# A minibinder against a DNA gyrase inhibitor

## The starting design and how it sits

The target is a DNA gyrase inhibitor from Eubacteriales, possibly a single domain of it.

Target sequence: MVEESSFSHGVTLDALDNAGKLITVENLDSFTVIYERKKGNYHQLPLEWCRFIEKYEHLATEETLYMECTIDDPTITDEDHCMYDLCQTVSSEQLVLKKNEHILLQNFQGGKYAAYHFKGFSQFLFMVYQEIFCRWFSKTGNQLDERRPIFDIYRLVGEDGYMEIDICFPLK

Starting binder: MIFFSNFEMSEDDEELYDLFMEQLREILKVDDPEEAFEKLKELFQEIAKVSPELYNLFMIYFKFALRRLYRHYN

All structures and binding changes described here are computed predictions, not experimental observations.

The 74-residue binder has an N-terminal loop and three helices. The loop lies against the target's Trp49, Ile53, Tyr154 and Val157. Helix 1 reaches the target loop carrying Thr75 and Glu79, while helix 2 rests on the target helix carrying Phe126 and Gln130. Helix 3 runs between these two features and forms salt bridges with the target's Asp73, Glu146 and Asp152.

Each candidate is an edited copy of the parent, the best binder so far, and is compared with it.

## The N-terminal loop and the helical core

The first candidate has asparagine in place of Phe3, which touches the target's Ile53 and Val157, and tyrosine in place of Phe44, which has no steady target contact. Together the edits are predicted to be helpful, and this candidate becomes the parent. Asn3 hydrogen-bonds to the backbone of the target's Val157 and meets Glu159. Tyr44 lies against the target's Phe126 and bonds to the Gln123 backbone. Both new side chains offer polar groups that phenylalanine lacks, so either could account for the gain.

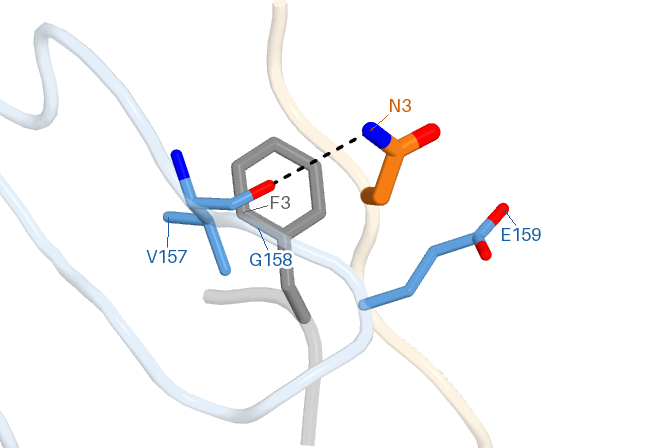
Asparagine (orange) in place of Phe3 (gray) beside the target's Val157, Gly158 and Glu159 (blue), with the old binder overlaid on the new pose. Dashes in these pictures mark polar contacts in a single prediction; only those that persist from model to model count as bonds in the text.

Next come glutamine in place of Lys41, which touches the target's Phe126 and Met127, and leucine in place of Phe64, which covers the target's Thr70 and Asp72 to Pro74. The pair is predicted to be harmless but no improvement, so the parent stays. Gln41 trades Met127 for a hydrogen bond to the target's Gln130, and Leu64 gives up Asp72 and Pro74 but reaches the target's Tyr42. These exchanges may cancel.

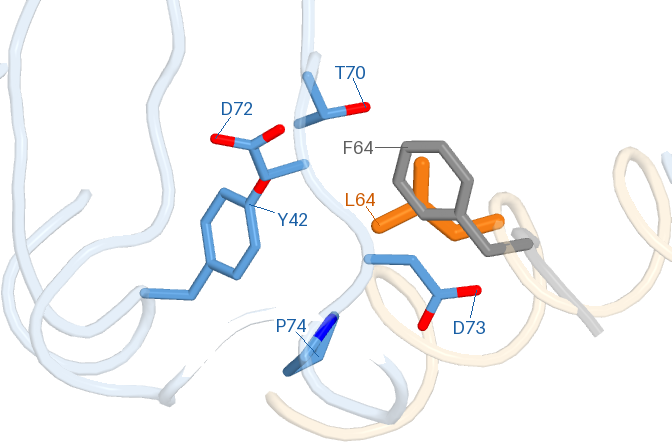
Leucine in place of Phe64 near the target's Tyr42, Thr70, Asp73 and Pro74.

Another candidate carries valine in place of Ile60, a neighbor of the target's Tyr42 and Pro74, and phenylalanine in place of Leu66, which meets the target's Phe126 and Tyr129. Predicted binding hardly moves, and neither edit is kept. Val60 loses Pro74, while Phe66 spreads to the target's Gln130, Phe133 and Cys134. The larger ring seems to fit, though the shorter valine may offset any benefit.

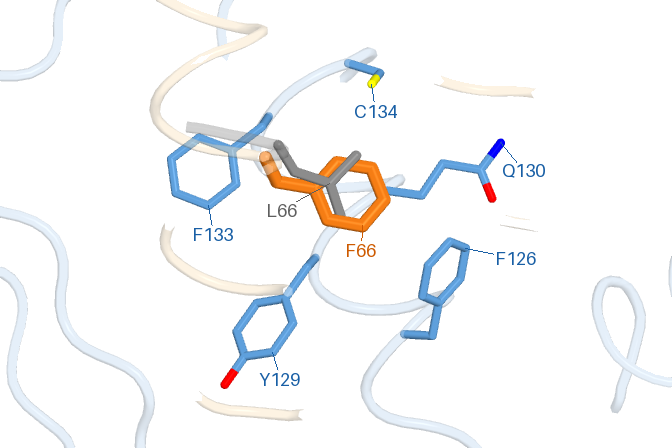
Phenylalanine in place of Leu66 along the target's Phe126, Tyr129, Gln130, Phe133 and Cys134.

In the loop, methionine goes in place of Ile2, which nestles among the target's Ile53, Tyr66 and Tyr154 to Val157, and serine in place of the Val157-bonded Asn3. The change is predicted to be harmless, without displacing the parent. Ser3 only grazes the target, but Met2 reaches the target's Trp49 and makes a backbone hydrogen bond to Tyr154. The loop appears able to settle in more than one way.

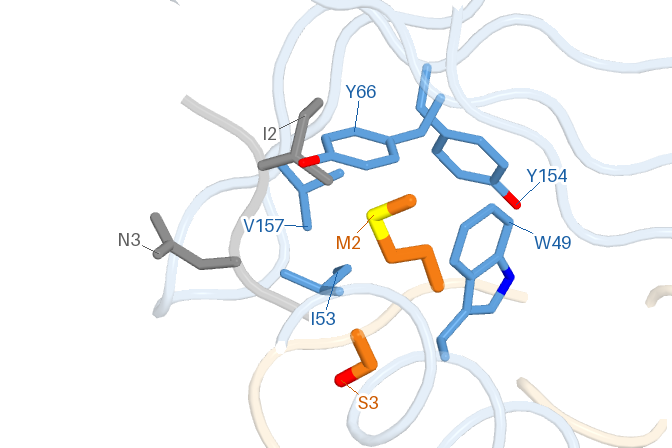
Methionine in place of Ile2 and serine in place of Asn3 near the target's Trp49, Ile53, Tyr66, Tyr154 and Val157, with the old binder overlaid.

The following candidate puts leucine in place of Ile2, in that same hydrophobic patch, and phenylalanine in place of Lys41, beside the target's Phe126 and Met127. This combination is predicted to be helpful and becomes the parent. Leu2 keeps most of isoleucine's partners, and Phe41 has the same ones as lysine. An aromatic ring plausibly suits those nonpolar neighbors better than a charged or polar side chain, although the two edits cannot be separated.

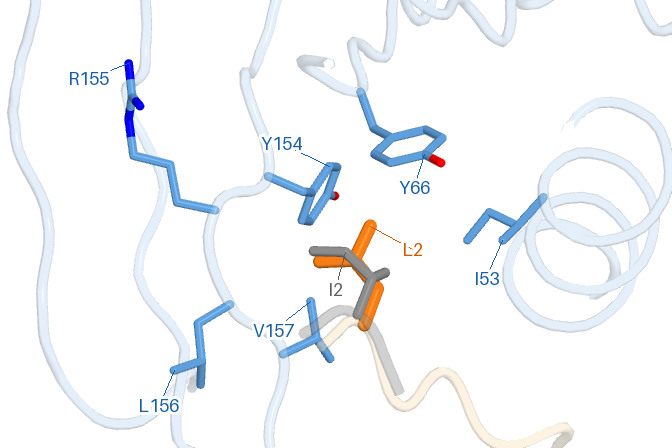
Leucine in place of Ile2 among the target's Ile53, Tyr66 and Tyr154 to Val157.

## Between the target's Phe126 and Pro74

Glutamine in place of Leu40, which touches the target's Phe126, is paired with leucine in place of Phe64, now lying across the target's Tyr42 and Thr70 to Pro74. The result is predicted to be very harmful, and both edits are dropped. Gln40 still meets Phe126, Leu64 again loses Pro74, and the binder's Tyr44 and Tyr55 lose hydrogen bonds to the target backbone. Since Leu64 is tolerated in an earlier candidate, suspicion falls on Gln40, whose amide may sit poorly in nonpolar surroundings.

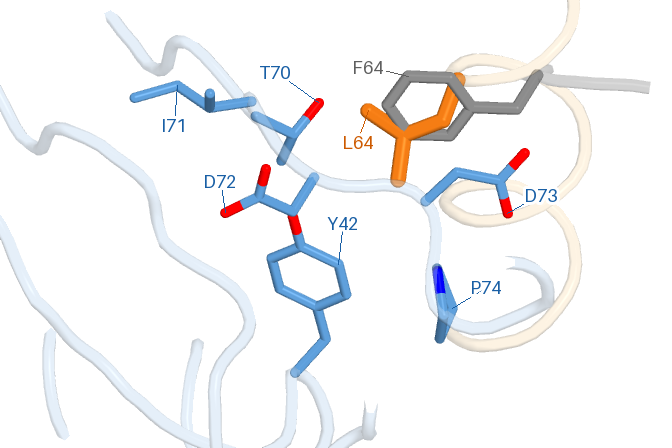
Leucine in place of Phe64 against the target's Tyr42 and Thr70 to Pro74.

The next pair is alanine in place of Leu40, again at the target's Phe126, and proline in place of Tyr61, which touches the target's Tyr42 and Pro74. These edits are predicted to be helpful, and both pass into a new parent. Ala40 keeps Phe126 and Pro61 keeps Pro74. On helix 1, the binder's Tyr17 gains a hydrogen bond to the target's His43, and its Arg25 gains one to the Pro74 backbone. Proline often disrupts helices, but here the loss of bulk at one or both positions may let helix 1 settle closer.

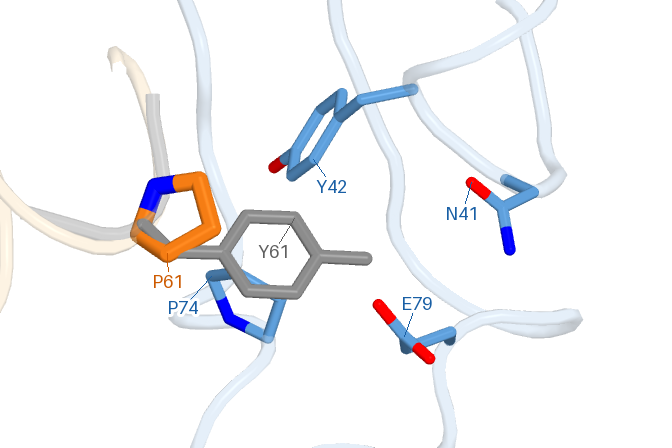
Proline in place of Tyr61 near the target's Asn41, Tyr42, Pro74 and Glu79.

At the end of helix 3, lysine goes in place of Arg71, which forms a salt bridge with the target's Glu146, and alanine in place of Tyr73, which touches the target's Cys134. The candidate is predicted to bind about as well as the parent, which stands. Lys71 stays by Glu146 without the salt bridge, and Ala73 has no steady contact. These peripheral interactions probably contribute little.

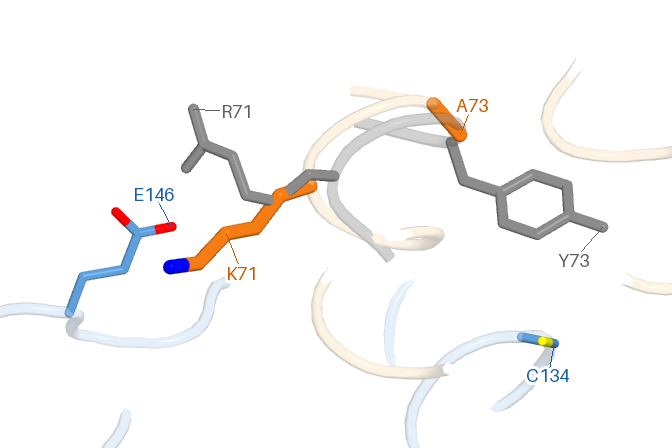
Lysine in place of Arg71 and alanine in place of Tyr73, with the target's Glu146 and Cys134.

Helix 2 then receives isoleucine in place of both Phe37, which meets the target's Phe126 and Gln130, and Ala40, also at Phe126. The edits are predicted to be harmless but bring no gain and are set aside. Ile37 shifts to the target's Cys134, and Ile40 remains on Phe126. Set beside the glutamine result, this suggests that nonpolar character matters more than size at position 40.

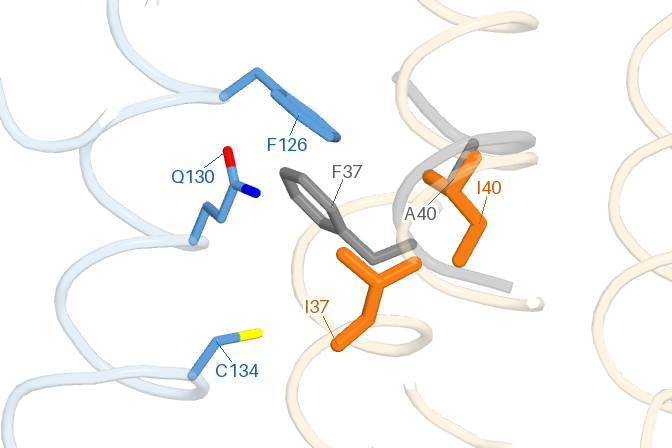
Isoleucine in place of Phe37 and Ala40 near the target's Phe126, Gln130 and Cys134.

## The Trp49 patch and the Tyr129 face

One candidate has aspartate in place of Phe4, which lies among the target's Pro46, Trp49, Ile53, Tyr154 and Val157, and isoleucine in place of Leu66, next to the target's Phe126, Tyr129 and Gln130. The predicted effect is harmful, so the parent is retained. Ile66 swaps Gln130 for the target's Phe133. Asp4 makes no steady contact, and the binder's Leu2 slips off Ile53 and Tyr66. A charge facing a hydrophobic patch is a likely cause, but isoleucine's branching could also strain helix 3.

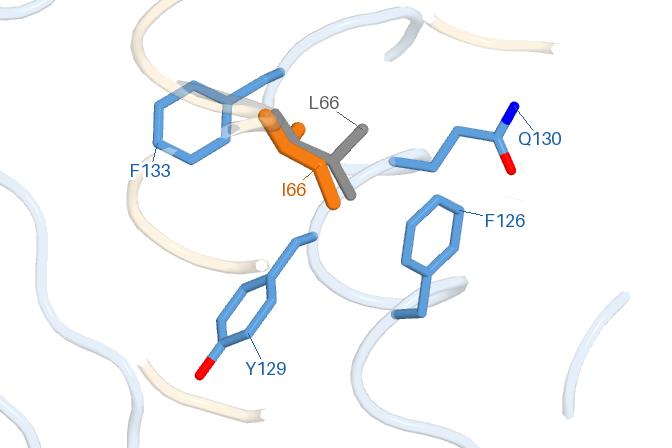
Isoleucine in place of Leu66 beside the target's Phe126, Tyr129, Gln130 and Phe133.

Leucine in place of Phe4, at the same patch, comes with arginine in place of Tyr55, which touches the target's Ser122 and Gln123. This pairing is predicted to be harmless, though it is not adopted. Arg55 keeps Gln123. Leu4 only brushes the target, while the binder's Leu2 moves onto Trp49 and bonds to Tyr154 through its backbone. Position 4 thus seems able to do without a ring if it stays nonpolar and the loop can rearrange.

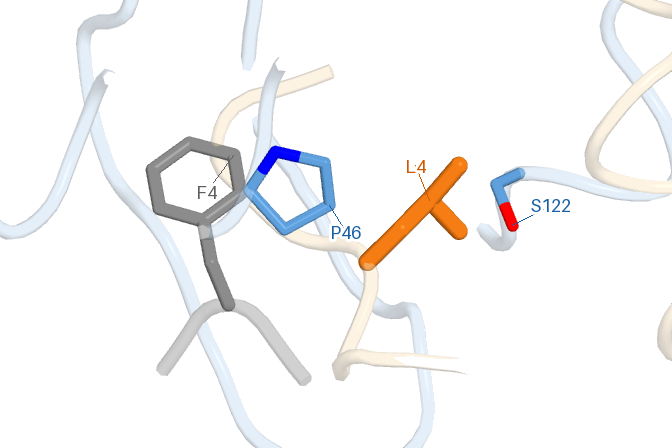
Leucine in place of Phe4 near the target's Pro46 and Ser122, with the old binder overlaid.

Back on helix 3, glutamine goes in place of Phe62, which rests on the target's Phe126, and tyrosine in place of Arg67, which meets the target's Phe133 and Ile150. The candidate is rejected because the edits are predicted to be harmful. Gln62 still touches Phe126, and Tyr67 exchanges Ile150 for the target's Leu144 and a hydrogen bond to Glu146. Losing the aromatic pairing at Phe126 may be costly, as may losing a positive charge near acidic target residues.

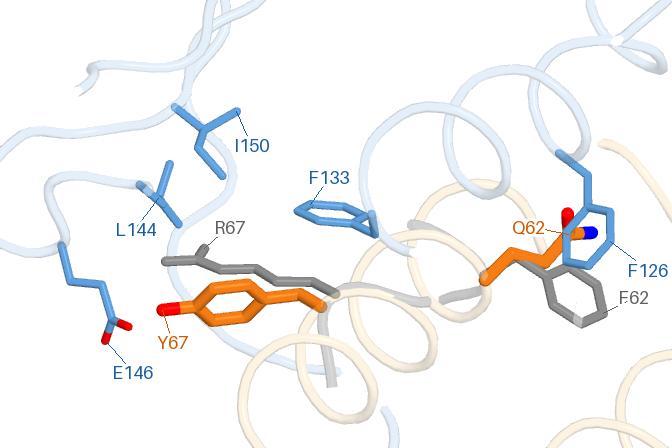
Tyrosine in place of Arg67 and glutamine in place of Phe62, with the target's Phe126, Phe133, Leu144, Glu146 and Ile150.

Arginine in place of Leu28, which touches the target's Thr75, is combined with glutamine in place of Leu66, on the target's Phe126, Tyr129 and Gln130. These edits are predicted to be harmful and are discarded. Arg28 gains backbone hydrogen bonds and salt bridges with the target's Asp78 and Glu79, while Gln66 loses Phe126. Exposed salt bridges often yield little, perhaps too little to pay for a polar group on an aromatic face.

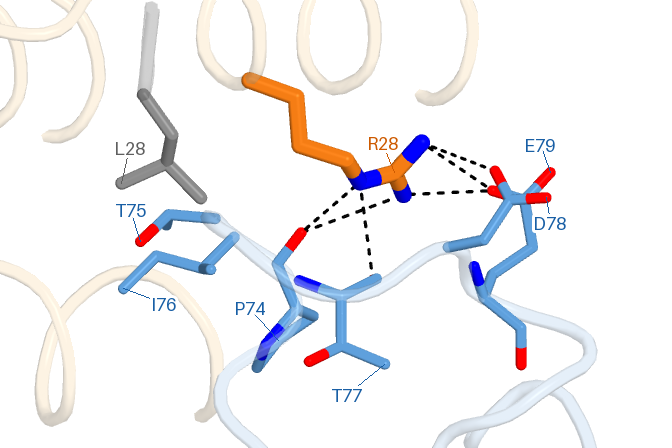
Arginine in place of Leu28 along the target's Pro74 to Glu79, with the old binder overlaid.

## Around the rim

Phenylalanine goes in place of both Met1, whose backbone bonds to the target's Val157, and Ser5, which grazes the target's Pro46. Predicted binding is essentially unchanged, as is the parent. Phe1 loses the backbone bond but meets the target's Leu125, Tyr154 and Met163, and Phe5 finds no steady partner. The binder's Leu2 loses several contacts, so the loop seems only to trade one grip for another.

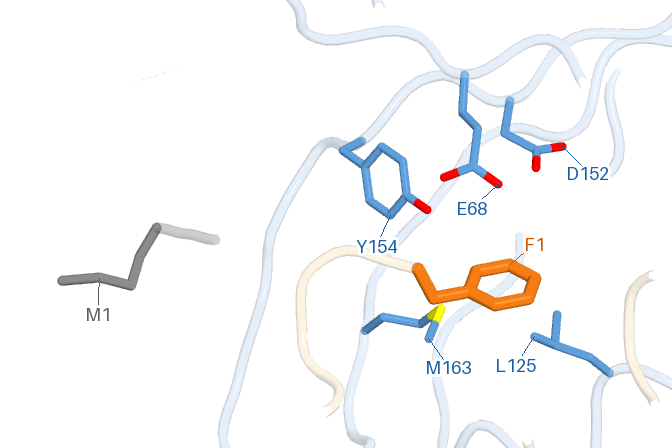
Phenylalanine in place of Met1 near the target's Leu125, Tyr154 and Met163, with the old binder overlaid.

A further candidate has tyrosine in place of Phe41, beside the target's Phe126 and Met127, and glutamate in place of Leu57, beside the target's His43. It is predicted to be a harmless change with no advantage, and is not kept. Tyr41 holds Phe126 but loses Met127. Glu57 hydrogen-bonds to His43 while the binder's Tyr17 stops doing so, probably an even exchange.

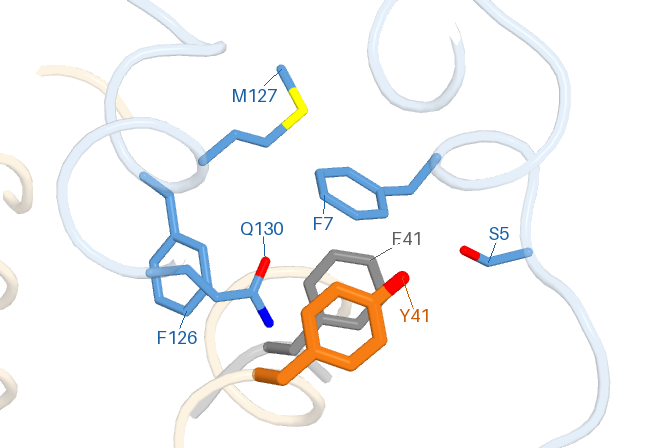
Tyrosine in place of Phe41 near the target's Phe126, Met127 and Gln130.

Aspartate in place of Asn6, which skims the target's His43 and Pro46, accompanies methionine in place of Phe37, on the target's Phe126 and Gln130. The prediction is neutral, leaving the parent in place. Asp6 remains marginal, and Met37 moves from Phe126 to the target's Cys134. As with isoleucine, another nonpolar side chain appears sufficient at position 37.

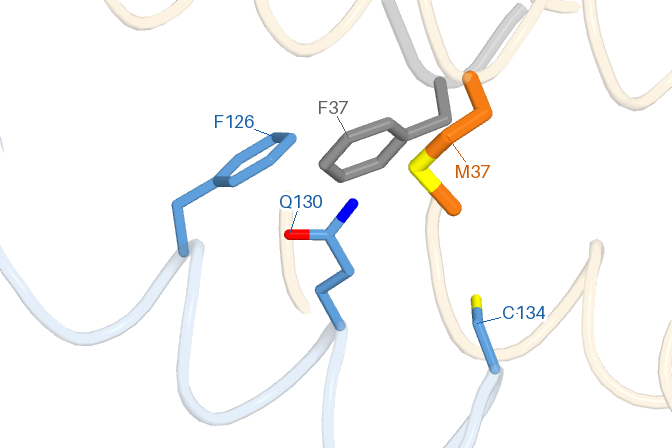
Methionine in place of Phe37 by the target's Phe126, Gln130 and Cys134.

Phenylalanine also goes in place of Leu28, at the target's Thr75, and Tyr73, at the target's Cys134. The edits are predicted to be harmless without helping, and the parent remains. Phe28 has no steady contact, and Phe73 keeps Cys134. Neither the Thr75 contact nor the tyrosine hydroxyl seems essential.

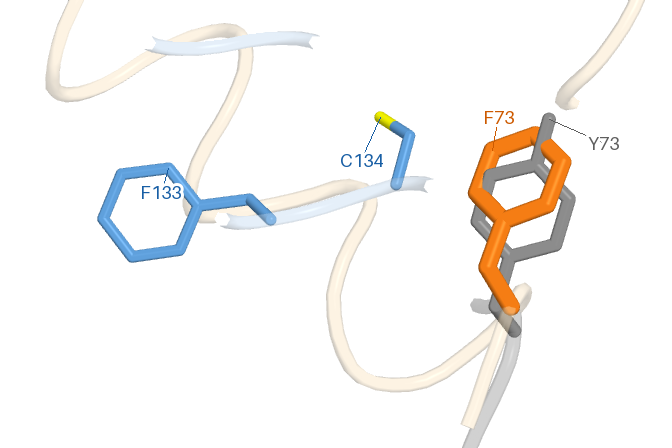
Phenylalanine in place of Tyr73 beside the target's Phe133 and Cys134.

## What the target wants from a binder

The best design carries Leu2, Asn3, Ala40, Phe41, Tyr44 and Pro61. It is predicted to bind far better than the starting design, with a confidently modelled interface.

Final binder: MLNFSNFEMSEDDEELYDLFMEQLREILKVDDPEEAFEKAFELYQEIAKVSPELYNLFMIPFKFALRRLYRHYN

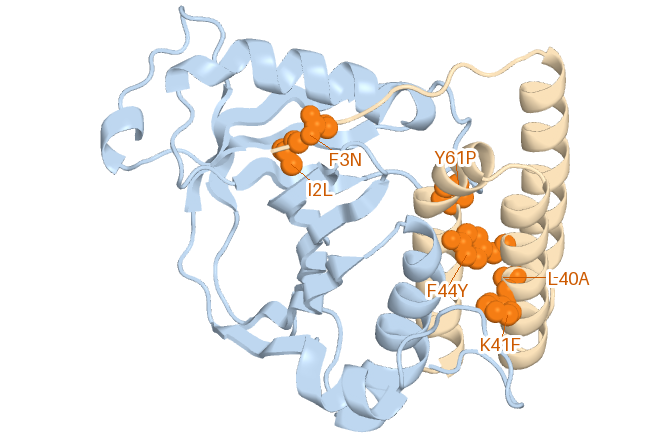
The final complex, with the target pale blue, the binder pale orange and side chains that differ from the start as orange spheres.

Because the edits come in pairs, preferences at single positions are inferences. The predictions favor a nonpolar cover over the target's Phe126 and Tyr129: an aliphatic side chain at binder position 40, rings at 41 and 62, and leucine or phenylalanine at 66. Tyr44 adds a hydrogen bond at the edge of this cover.

In the loop, they favor hydrophobic residues at binder positions 2 and 4 for the patch around the target's Ile53 and Tyr154, with Asn3 bonding to the Val157 backbone. The binder's Ile60, Pro61 and Phe64 gather around the target's Pro74, and its Lys63 and Arg68 pair with the target's Asp152 and Asp73. Binder positions 37, 57, 71 and 73 tolerate substitution.

The predictions argue against glutamine at binder positions 40, 62 and 66, against aspartate at 4, and against counting on new surface salt bridges to make up for lost hydrophobic contact.